Q: The target is dihydroneopterin aldolase from Methanoculleus: MITDREKAAFEAGIKLGALYHQFVGTPISRETADSVETAIEQAVSLQPCVTDVRVRLNREMMVSNRFGYSELAGRMLDAEVTTRVGTAVCRARLHLQDDYPMMEIVETHETARDTDHR

The starting nanobody, numbered sequentially along its chain, is: EVQLVESGGGLVQPGGSLRLSCAASDYIFRLFSMGWYRQAPGKGREFVAAIRSGGKTYYADSVKGRFTISRDNSKNTVYLQMNSLRAEDTAVYYCAAGGLNLERAAYWGQGTQVTVSS

Folding the sequences together gives this model.
Amino acid sequence: MITDREKAAFEAGIKLGALYHQFVGTPISRETADSVETAIEQAVSLQPCVTDVRVRLNREMMVSNRFGYSELAGRMLDAEVTTRVGTAVCRARLHLQDDYPMMEIVETHETARDTDHR
Amino acid sequence: EVQLVESGGGLVQPGGSLRLSCAASDYIFRLFSMGWYRQAPGKGREFVAAIRSGGKTYYADSVKGRFTISRDNSKNTVYLQMNSLRAEDTAVYYCAAGGLNLERAAYWGQGTQVTVSS
């Protein structure tokens, strides 16, 4: 039997996996990074099950090419996504750990049902 | 039972100030984006302000510079400071959790009336 907790975790994983790839190649700079982070957060927030999102681009990895800008790479991302399915909530994180883009569940919770009377 | 309860509404003159509070019944709301929406009689519900779990804020153009959203996760409470109030701010104000748009919010409060009148 597939539970809401499993579904919430699956949704969080899908969102992080998609996020890691969707914006690769986007021209960025330290000056525009805040705007790009906001745009990514807002795009992810439109997706089903998403109840919160945070995206941070590692400015230290932004090395200018010959044209004076950097290209977004998935390894630059430090992101957290919170998902909800029914009463189940999952928060998962994407971040670079020991040179590996780790995607992991950080926290899970079960909320009380809206109509739980007995 | 998971609940959001608004307070702080009332009658105020144009140019006045009010502070709305939204108390959440479960600490899980510290993981959610939270927001305020309003509905004037005969109109649809409209976005006012939102705050992500990490504190990043968003405002409707009509309230920027006058309204400030904040949160205190230790008290499970979200606030809306409303300054320089105008007649067009008259509405029922609703607290919402779990999304940055009306279609996505998982939980809603019952609302608190704000009336701006001479």

All structures and effects here come from comparing computed predictions, not from measurements.

What happens with R30->W in the binder's CDR1 and Y107->E in its CDR3?

A: Predicted binding is much weaker. R30 forms a salt bridge with the target's E107, whereas tryptophan finds no stable partner. At binder position 107, glutamate trades tyrosine's packing and hydrogen bond with target R84 for a salt bridge. Hydrogen bonds to target R91 also disappear. The new charge pair apparently cannot cover these losses, though neither mutation can be blamed individually.

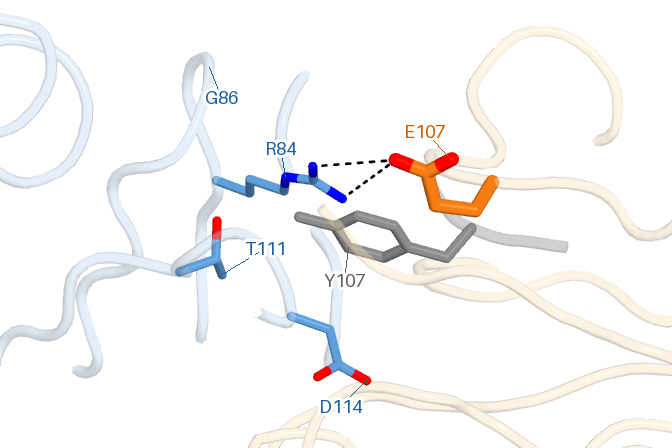
Y107->E near target R84, with the old side chain gray, the new one orange and target residues blue. Each close-up shows one of several predicted models, with close polar atoms joined by dashes; the text counts only contacts that most of the models share.

Q: What about S33->P in CDR1 with R52->S in CDR2?

A: This variant is expected to be a far weaker binder, and it has no reliable docking position. In the starting design, S33 hydrogen-bonds to T51 and D52 on a target strand, while R52 engages target E41, S45 and V53. Proline lacks both serine's hydroxyl and its backbone NH, and serine lacks arginine's charge and reach, so either change could be responsible.

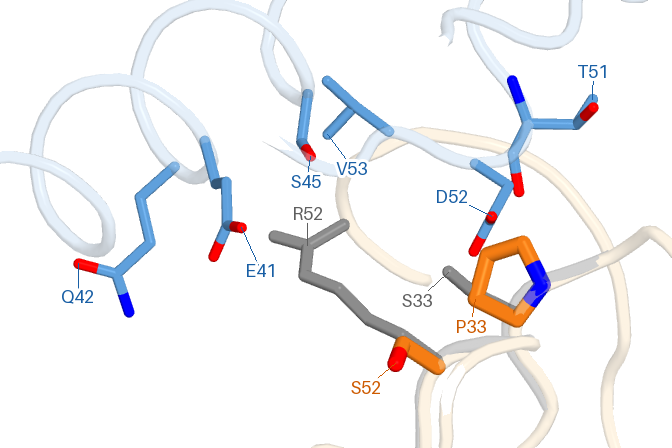
S33->P and R52->S laid onto the earlier pose, near target E41, S45, T51 and D52.

Q: And S33->G alone?

A: It is predicted to impair binding severely. Glycine keeps the backbone-to-backbone hydrogen bond with target T51 but loses serine's other bonds to T51 and D52. The binder's L31 and S53 also let go of target R91. This suggests that the small hydroxyl side chain secures the surrounding interface as well as making its own contacts.

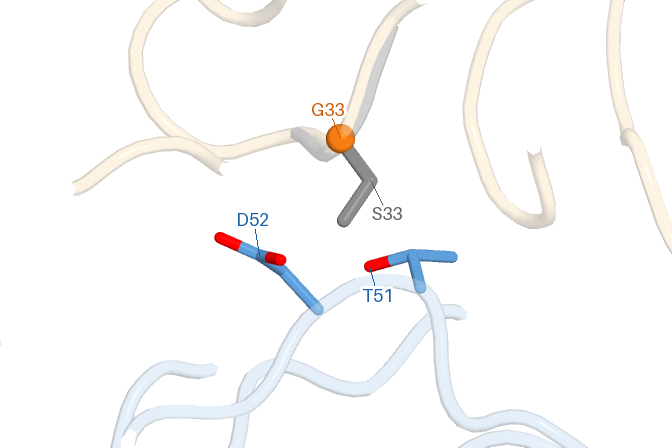
S33->G beside target T51 and D52.

Q: How do K56->Q in CDR2 and N101->S in CDR3 compare with the starting design?

A: Predicted binding is about the same, so the start remains the working design. K56 hydrogen-bonds to T38 and pairs with E41 on the target's helix, while glutamine only grazes E41. N101 has just a faint contact with target L46, and serine has no lasting one. The lysine's salt bridge seems to contribute little here.

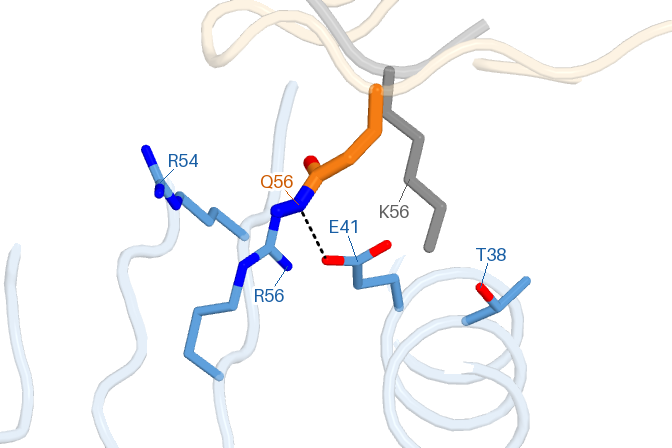
K56->Q near target T38 and E41.

Q: What does A106->L do in CDR3?

A: Predicted binding hardly changes. Leucine rests against target R84 as alanine does, while the binder's Y107 stops packing there. The extra hydrophobic bulk may simply replace one contact with another, and it is not kept.

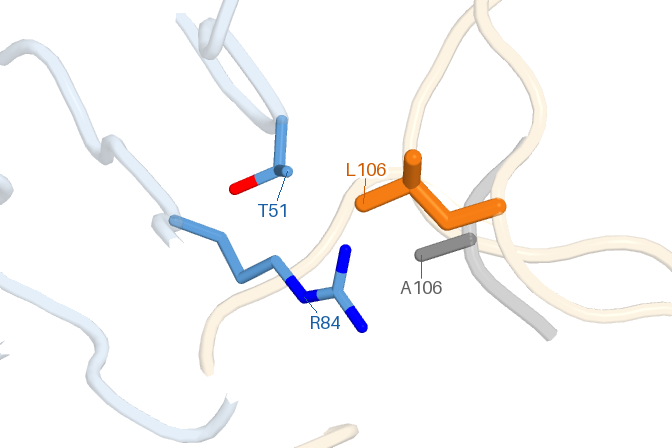
A106->L near target T51 and R84.

Q: And L100->V in the same loop?

A: No real change in binding is predicted, so leucine stays. It only brushes target S45, and the shorter valine has no consistent contact, so there is probably little to lose. Elsewhere, the binder's E1 settles against target D114, bringing like charges together.

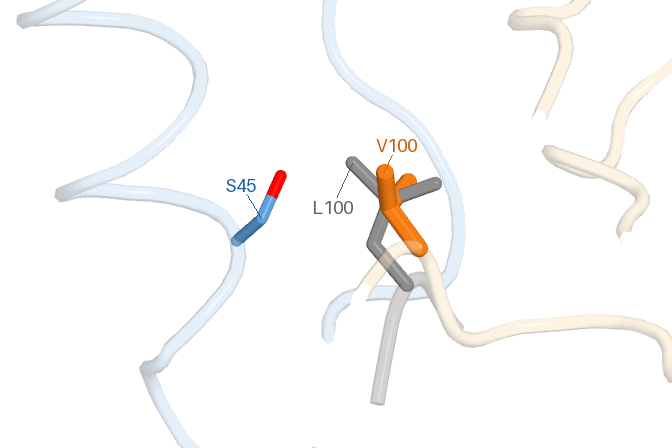
L100->V near target S45.

Q: What about R30->F by itself?

A: Predicted binding is weaker. The salt bridge to target E107 disappears, and phenylalanine, like tryptophan earlier, finds nothing lasting in its place. With this mutation isolated, the likely lesson is that the acidic partner suits a positive side chain better than an aromatic ring.

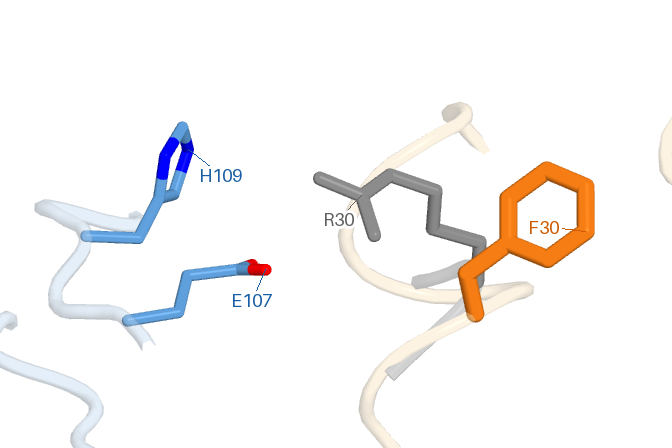
R30->F near target E107 and H109.

Q: What comes of R52->N in CDR2 with A106->D in CDR3?

A: The pair is predicted to improve binding, and this variant becomes the working design. Asparagine gives up arginine's bonds to target E41 and S45, instead hydrogen-bonding to the backbone of target V53 and packing against R54. Aspartate keeps alanine's contact with target R84 and adds a salt bridge, which leucine could not offer. The binder's K56, Y58 and L100 also gain packing along the helix. A closer fit and a matched charge are both plausible causes, but their shares cannot be separated.

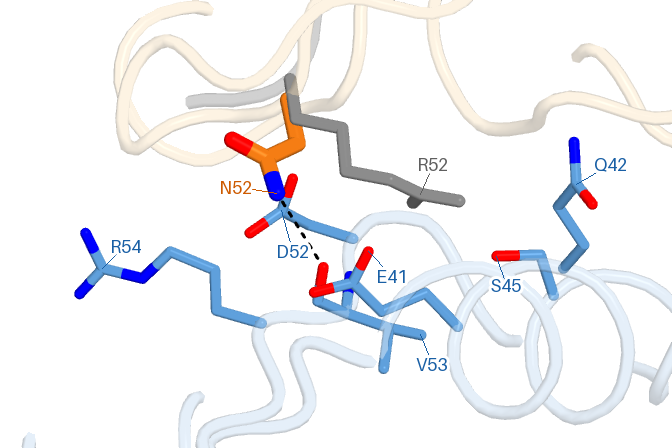
R52->N near target E41, S45, V53 and R54.

Q: On that design, what about S33->W in CDR1 with G98->Y in CDR3?

A: Predicted binding is far weaker, and the complex has no dependable arrangement. S33 bonds to target T51 and D52, and G98 lies just within reach of V50 and T51. Large rings at both positions probably crowd a spot where the binder approaches the strand closely, and the serine hydroxyl is lost too.

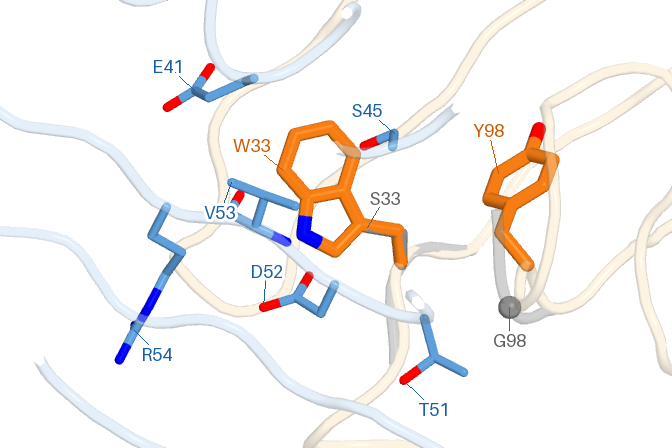
S33->W and G98->Y laid onto the earlier pose, near target T51, D52 and V53.

Q: And L31->A in CDR1 with Y58->I in CDR2?

A: A much weaker binder is expected, again without a trustworthy pose. Y58 lies against target T38 and hydrogen-bonds to E41, a bond isoleucine's side chain cannot make. L31 bonds to target R91 through its backbone, which alanine could also do, though leucine's bulk may help seat the loop. The contacts do not show which change matters more.

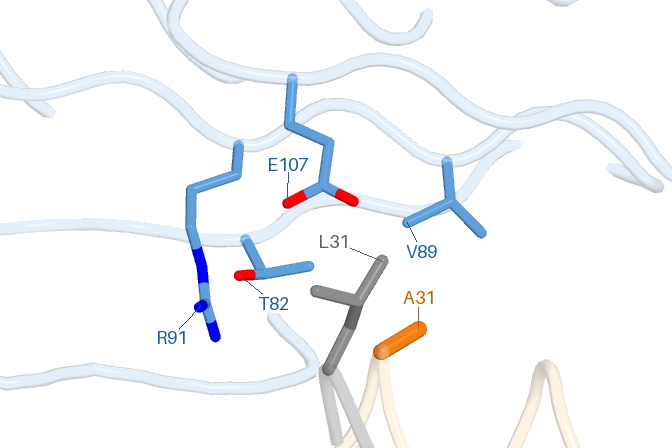
L31->A laid onto the earlier pose, near target T82, V89 and R91.

Q: What happens with L100->I and Y107->R, both in CDR3?

A: Predicted binding stays roughly level, and neither is adopted. Isoleucine packs against target Q42 and S45 just as leucine now does. Arginine replaces tyrosine's packing on target R84 with a nearby like charge, and the binder's D106 loses its packing there, while its R104 gains contact with target P48. That gain may offset the repulsion, or position 107 may matter little.

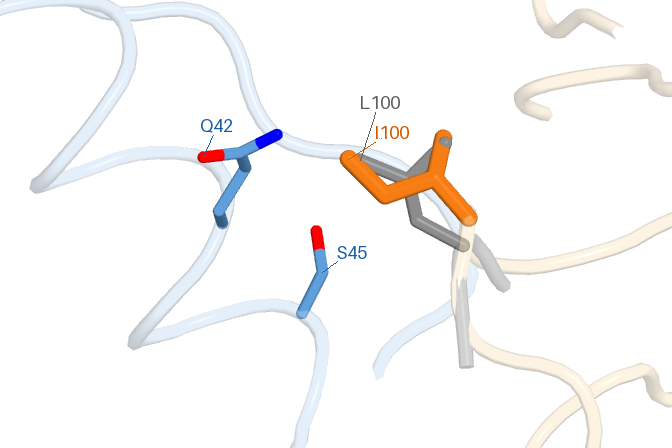
L100->I beside target Q42 and S45.

Q: What about N101->F and L102->R in that loop?

A: Predicted binding is stronger, and both join the working design. Phenylalanine lies against target Q42 and S45, whereas asparagine contacted L46. Arginine now covers L46 from a position where leucine had no persistent contact. CDR1 adjusts too: Y27, R30 and L31 gain contacts with target T111, R91 and T51 respectively, while I28 and S33 lose some. Broader coverage of the helix probably helps, though the credit belongs to the pair.

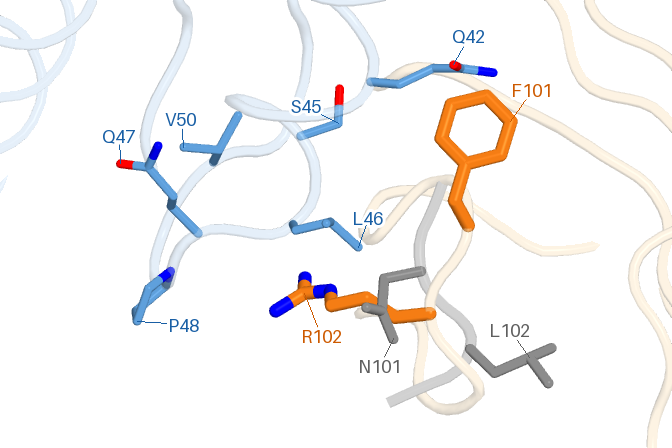
N101->F and L102->R near target Q42, S45 and L46.

Q: And K56->R in CDR2?

A: This is expected to be a stronger binder, so it becomes the working design. Arginine keeps lysine's bonds to target T38 and E41, adds a salt bridge to E37, packs along these residues and hydrogen-bonds to the backbone of V55. The binder's N52 also gains a bond to E41. Since swapping lysine for glutamine made little difference in an earlier pair, charge alone seems insufficient. The likely advantage is arginine's broad guanidinium group, which can serve several partners at once.

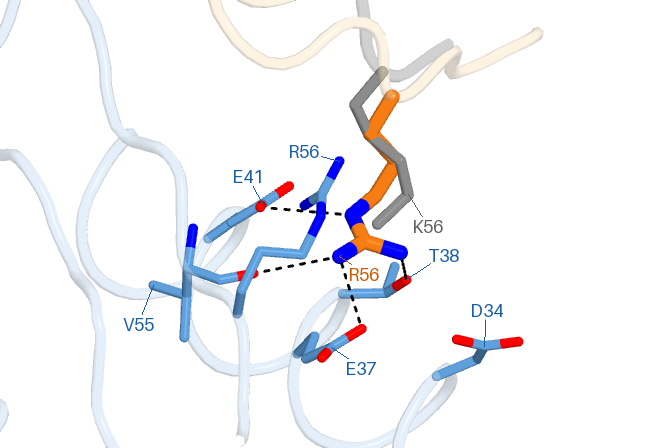
K56->R near target E37, T38, E41 and V55.

Q: How does the binder fare with Y27->F in CDR1 and R56->Y in CDR2?

A: Predicted binding is weaker. Y27 packs against target H109 and T111, but phenylalanine only skims A112. Tyrosine at 56 leaves the acidic helix patch for the target's own R54 and R56, packing on both and hydrogen-bonding to the latter. Losing the arginine's network is a plausible cost, although CDR1 contacts also shift and Y27->F may contribute.

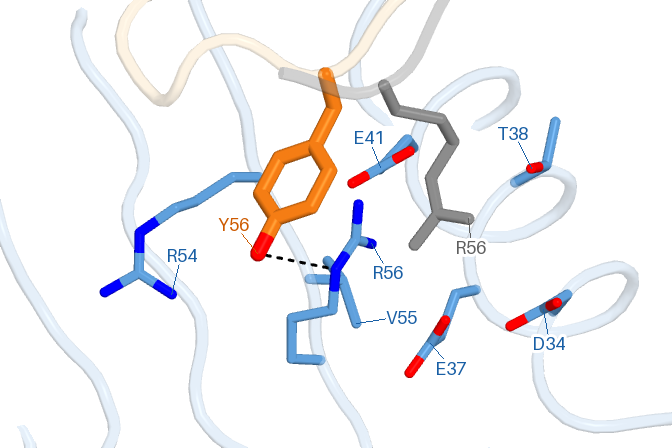
R56->Y near target E37, E41, R54 and R56.

Q: What about R30->G with F32->E, both in CDR1?

A: They are predicted to impair binding. Glycine preserves the backbone bond to target R91 but loses the salt bridge to E107. F32 packs against target T51, R84 and V89, whereas glutamate keeps the T51 contact, pairs with R84 and leaves V89. The result agrees with the earlier replacements of R30, so the glutamate's own effect remains uncertain.

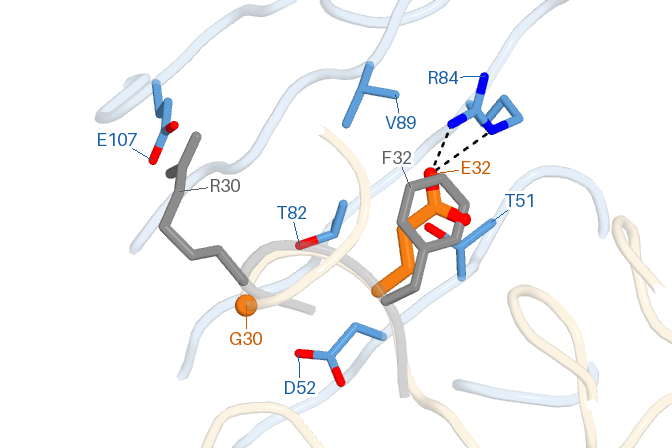
R30->G and F32->E near target T51, R84, V89 and E107.

Q: And S33->G in CDR1 together with G98->L in CDR3?

A: Predicted binding is much weaker, and the nanobody docks differently. Position 33 abandons target T51 and D52 for a backbone bond with L46. Leucine at 98 lightly contacts target Q47, whereas glycine sat near T51. S33->G is already costly alone, and added bulk at 98 may help push the binder off the strand.

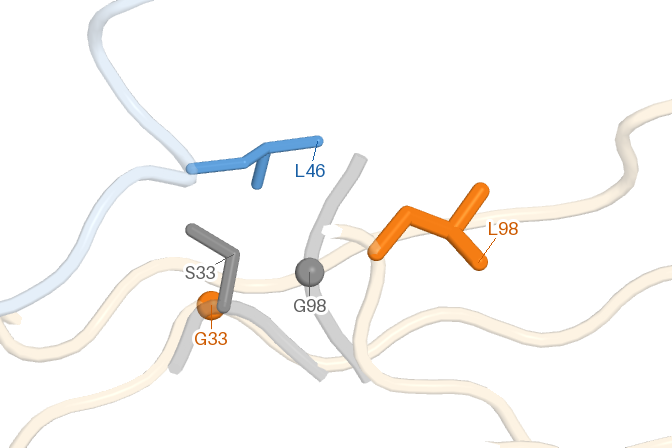
S33->G and G98->L near target L46, with the old binder laid onto the new pose.

Q: What do Y58->L in CDR2 and G99->V in CDR3 do?

A: Predicted binding is essentially unchanged, and the working design stands. Leucine loses tyrosine's hydrogen bond to target E41 and packing on T38, keeping only a trace of contact with Q42. Valine packs against target S45, V50 and T51, where glycine offered little. The gain may balance the loss, and tyrosine at 58 appears replaceable in this setting.

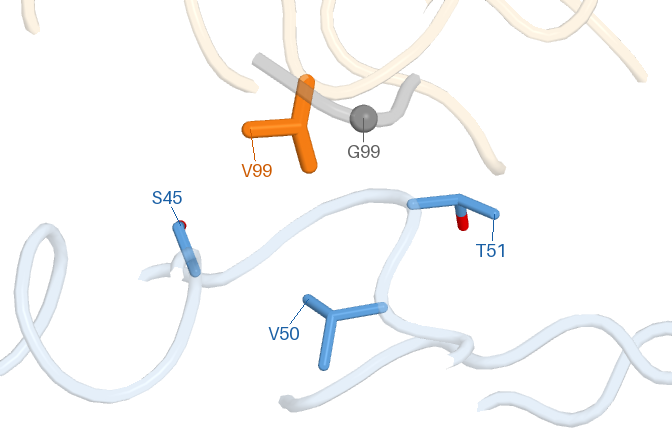
G99->V near target S45, V50 and T51.

Q: What about N52->T in CDR2 with R102->L in CDR3?

A: The variant is expected to be a weaker binder. N52 hydrogen-bonds to target E41 and the V53 backbone, which the shorter threonine scarcely reaches. R102 packs on target L46 and, in the working design, bonds to the V50 backbone, while leucine holds neither contact. Both substitutes probably lack the necessary reach and bonding groups, though their effects are not separated.

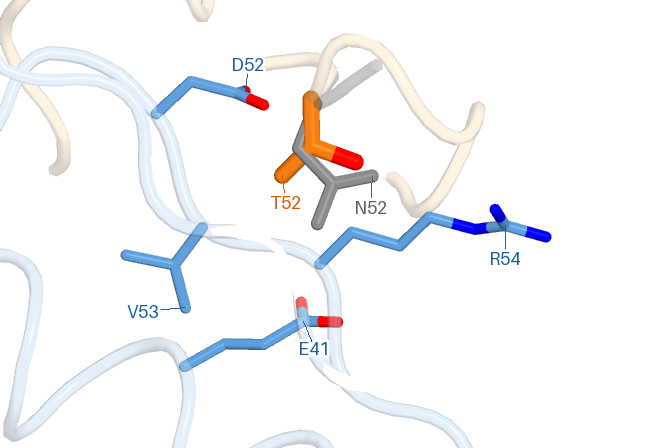
N52->T near target E41, D52 and V53.

Q: And S53->P in CDR2 with R102->L in CDR3?

A: Predicted binding is far weaker, with no convincing pose. The binder's S53 holds target D52 through both its backbone and its hydroxyl, and proline can donate neither bond. R102's contacts with target L46 and V50 are also at stake. The previous variant shares R102->L and suffers less, which points toward proline as the extra cost, though it is not isolated.

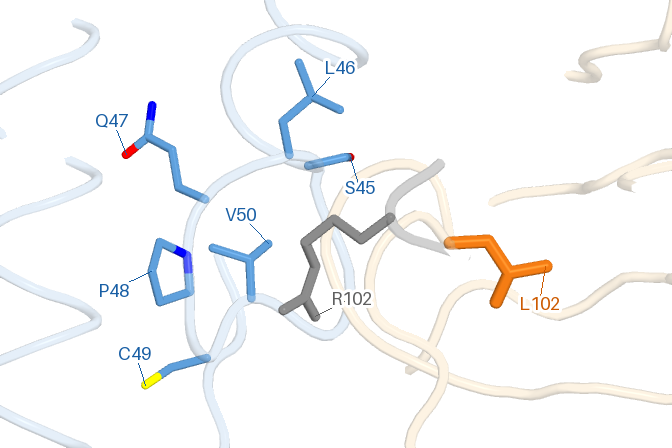
R102->L laid onto the earlier pose, near target L46 and V50.

Q: Which design comes out best overall?

A: The one carrying R52->N, K56->R, N101->F, L102->R and A106->D. Its predicted binding is much stronger than the starting nanobody's, and its interface is modelled with confidence. Its sequence is: EVQLVESGGGLVQPGGSLRLSCAASDYIFRLFSMGWYRQAPGKGREFVAAINSGGRTYYADSVKGRFTISRDNSKNTVYLQMNSLRAEDTAVYYCAAGGLFRERADYWGQGTQVTVSS

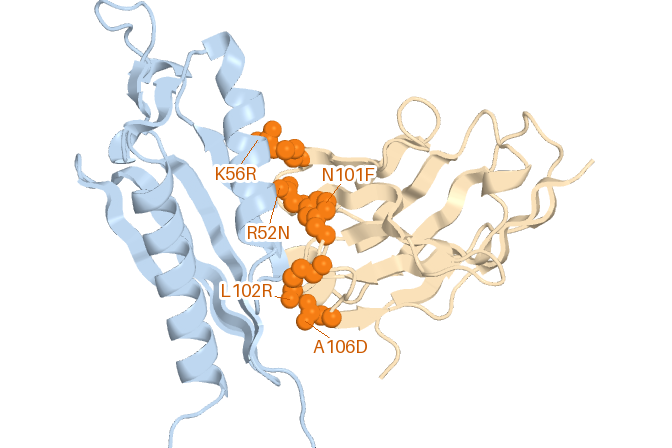
The whole final complex, with the target pale blue, the binder pale orange and side chains that differ from the start as orange spheres.

Q: What does this target want from a binder?

A: The predictions favor small hydrogen-bonding residues against the target's T51 to V53 strand: serine at binder positions 33 and 53, and asparagine at 52. Around them, they favor arginine at 56 for target E37 and E41, arginine at 30 for target E107, and aspartate at 106 for target R84. The binder's Y27, L31 and F32 supply packing on the strand side, while F101 and R102 cover the helix from Q42 to L46. Support is clearest for S33, R30 and R56, where single mutations show the effect.

Binder positions 100 and 107 tolerate some changes, as do 58 and 99 when altered together. The predictions argue against removing the hydroxyl at 33 or the positive charge at 30. Proline at 33 or 53, bulk at 33 or 98, and tyrosine at 56 also look best avoided, though that evidence comes only from paired mutations.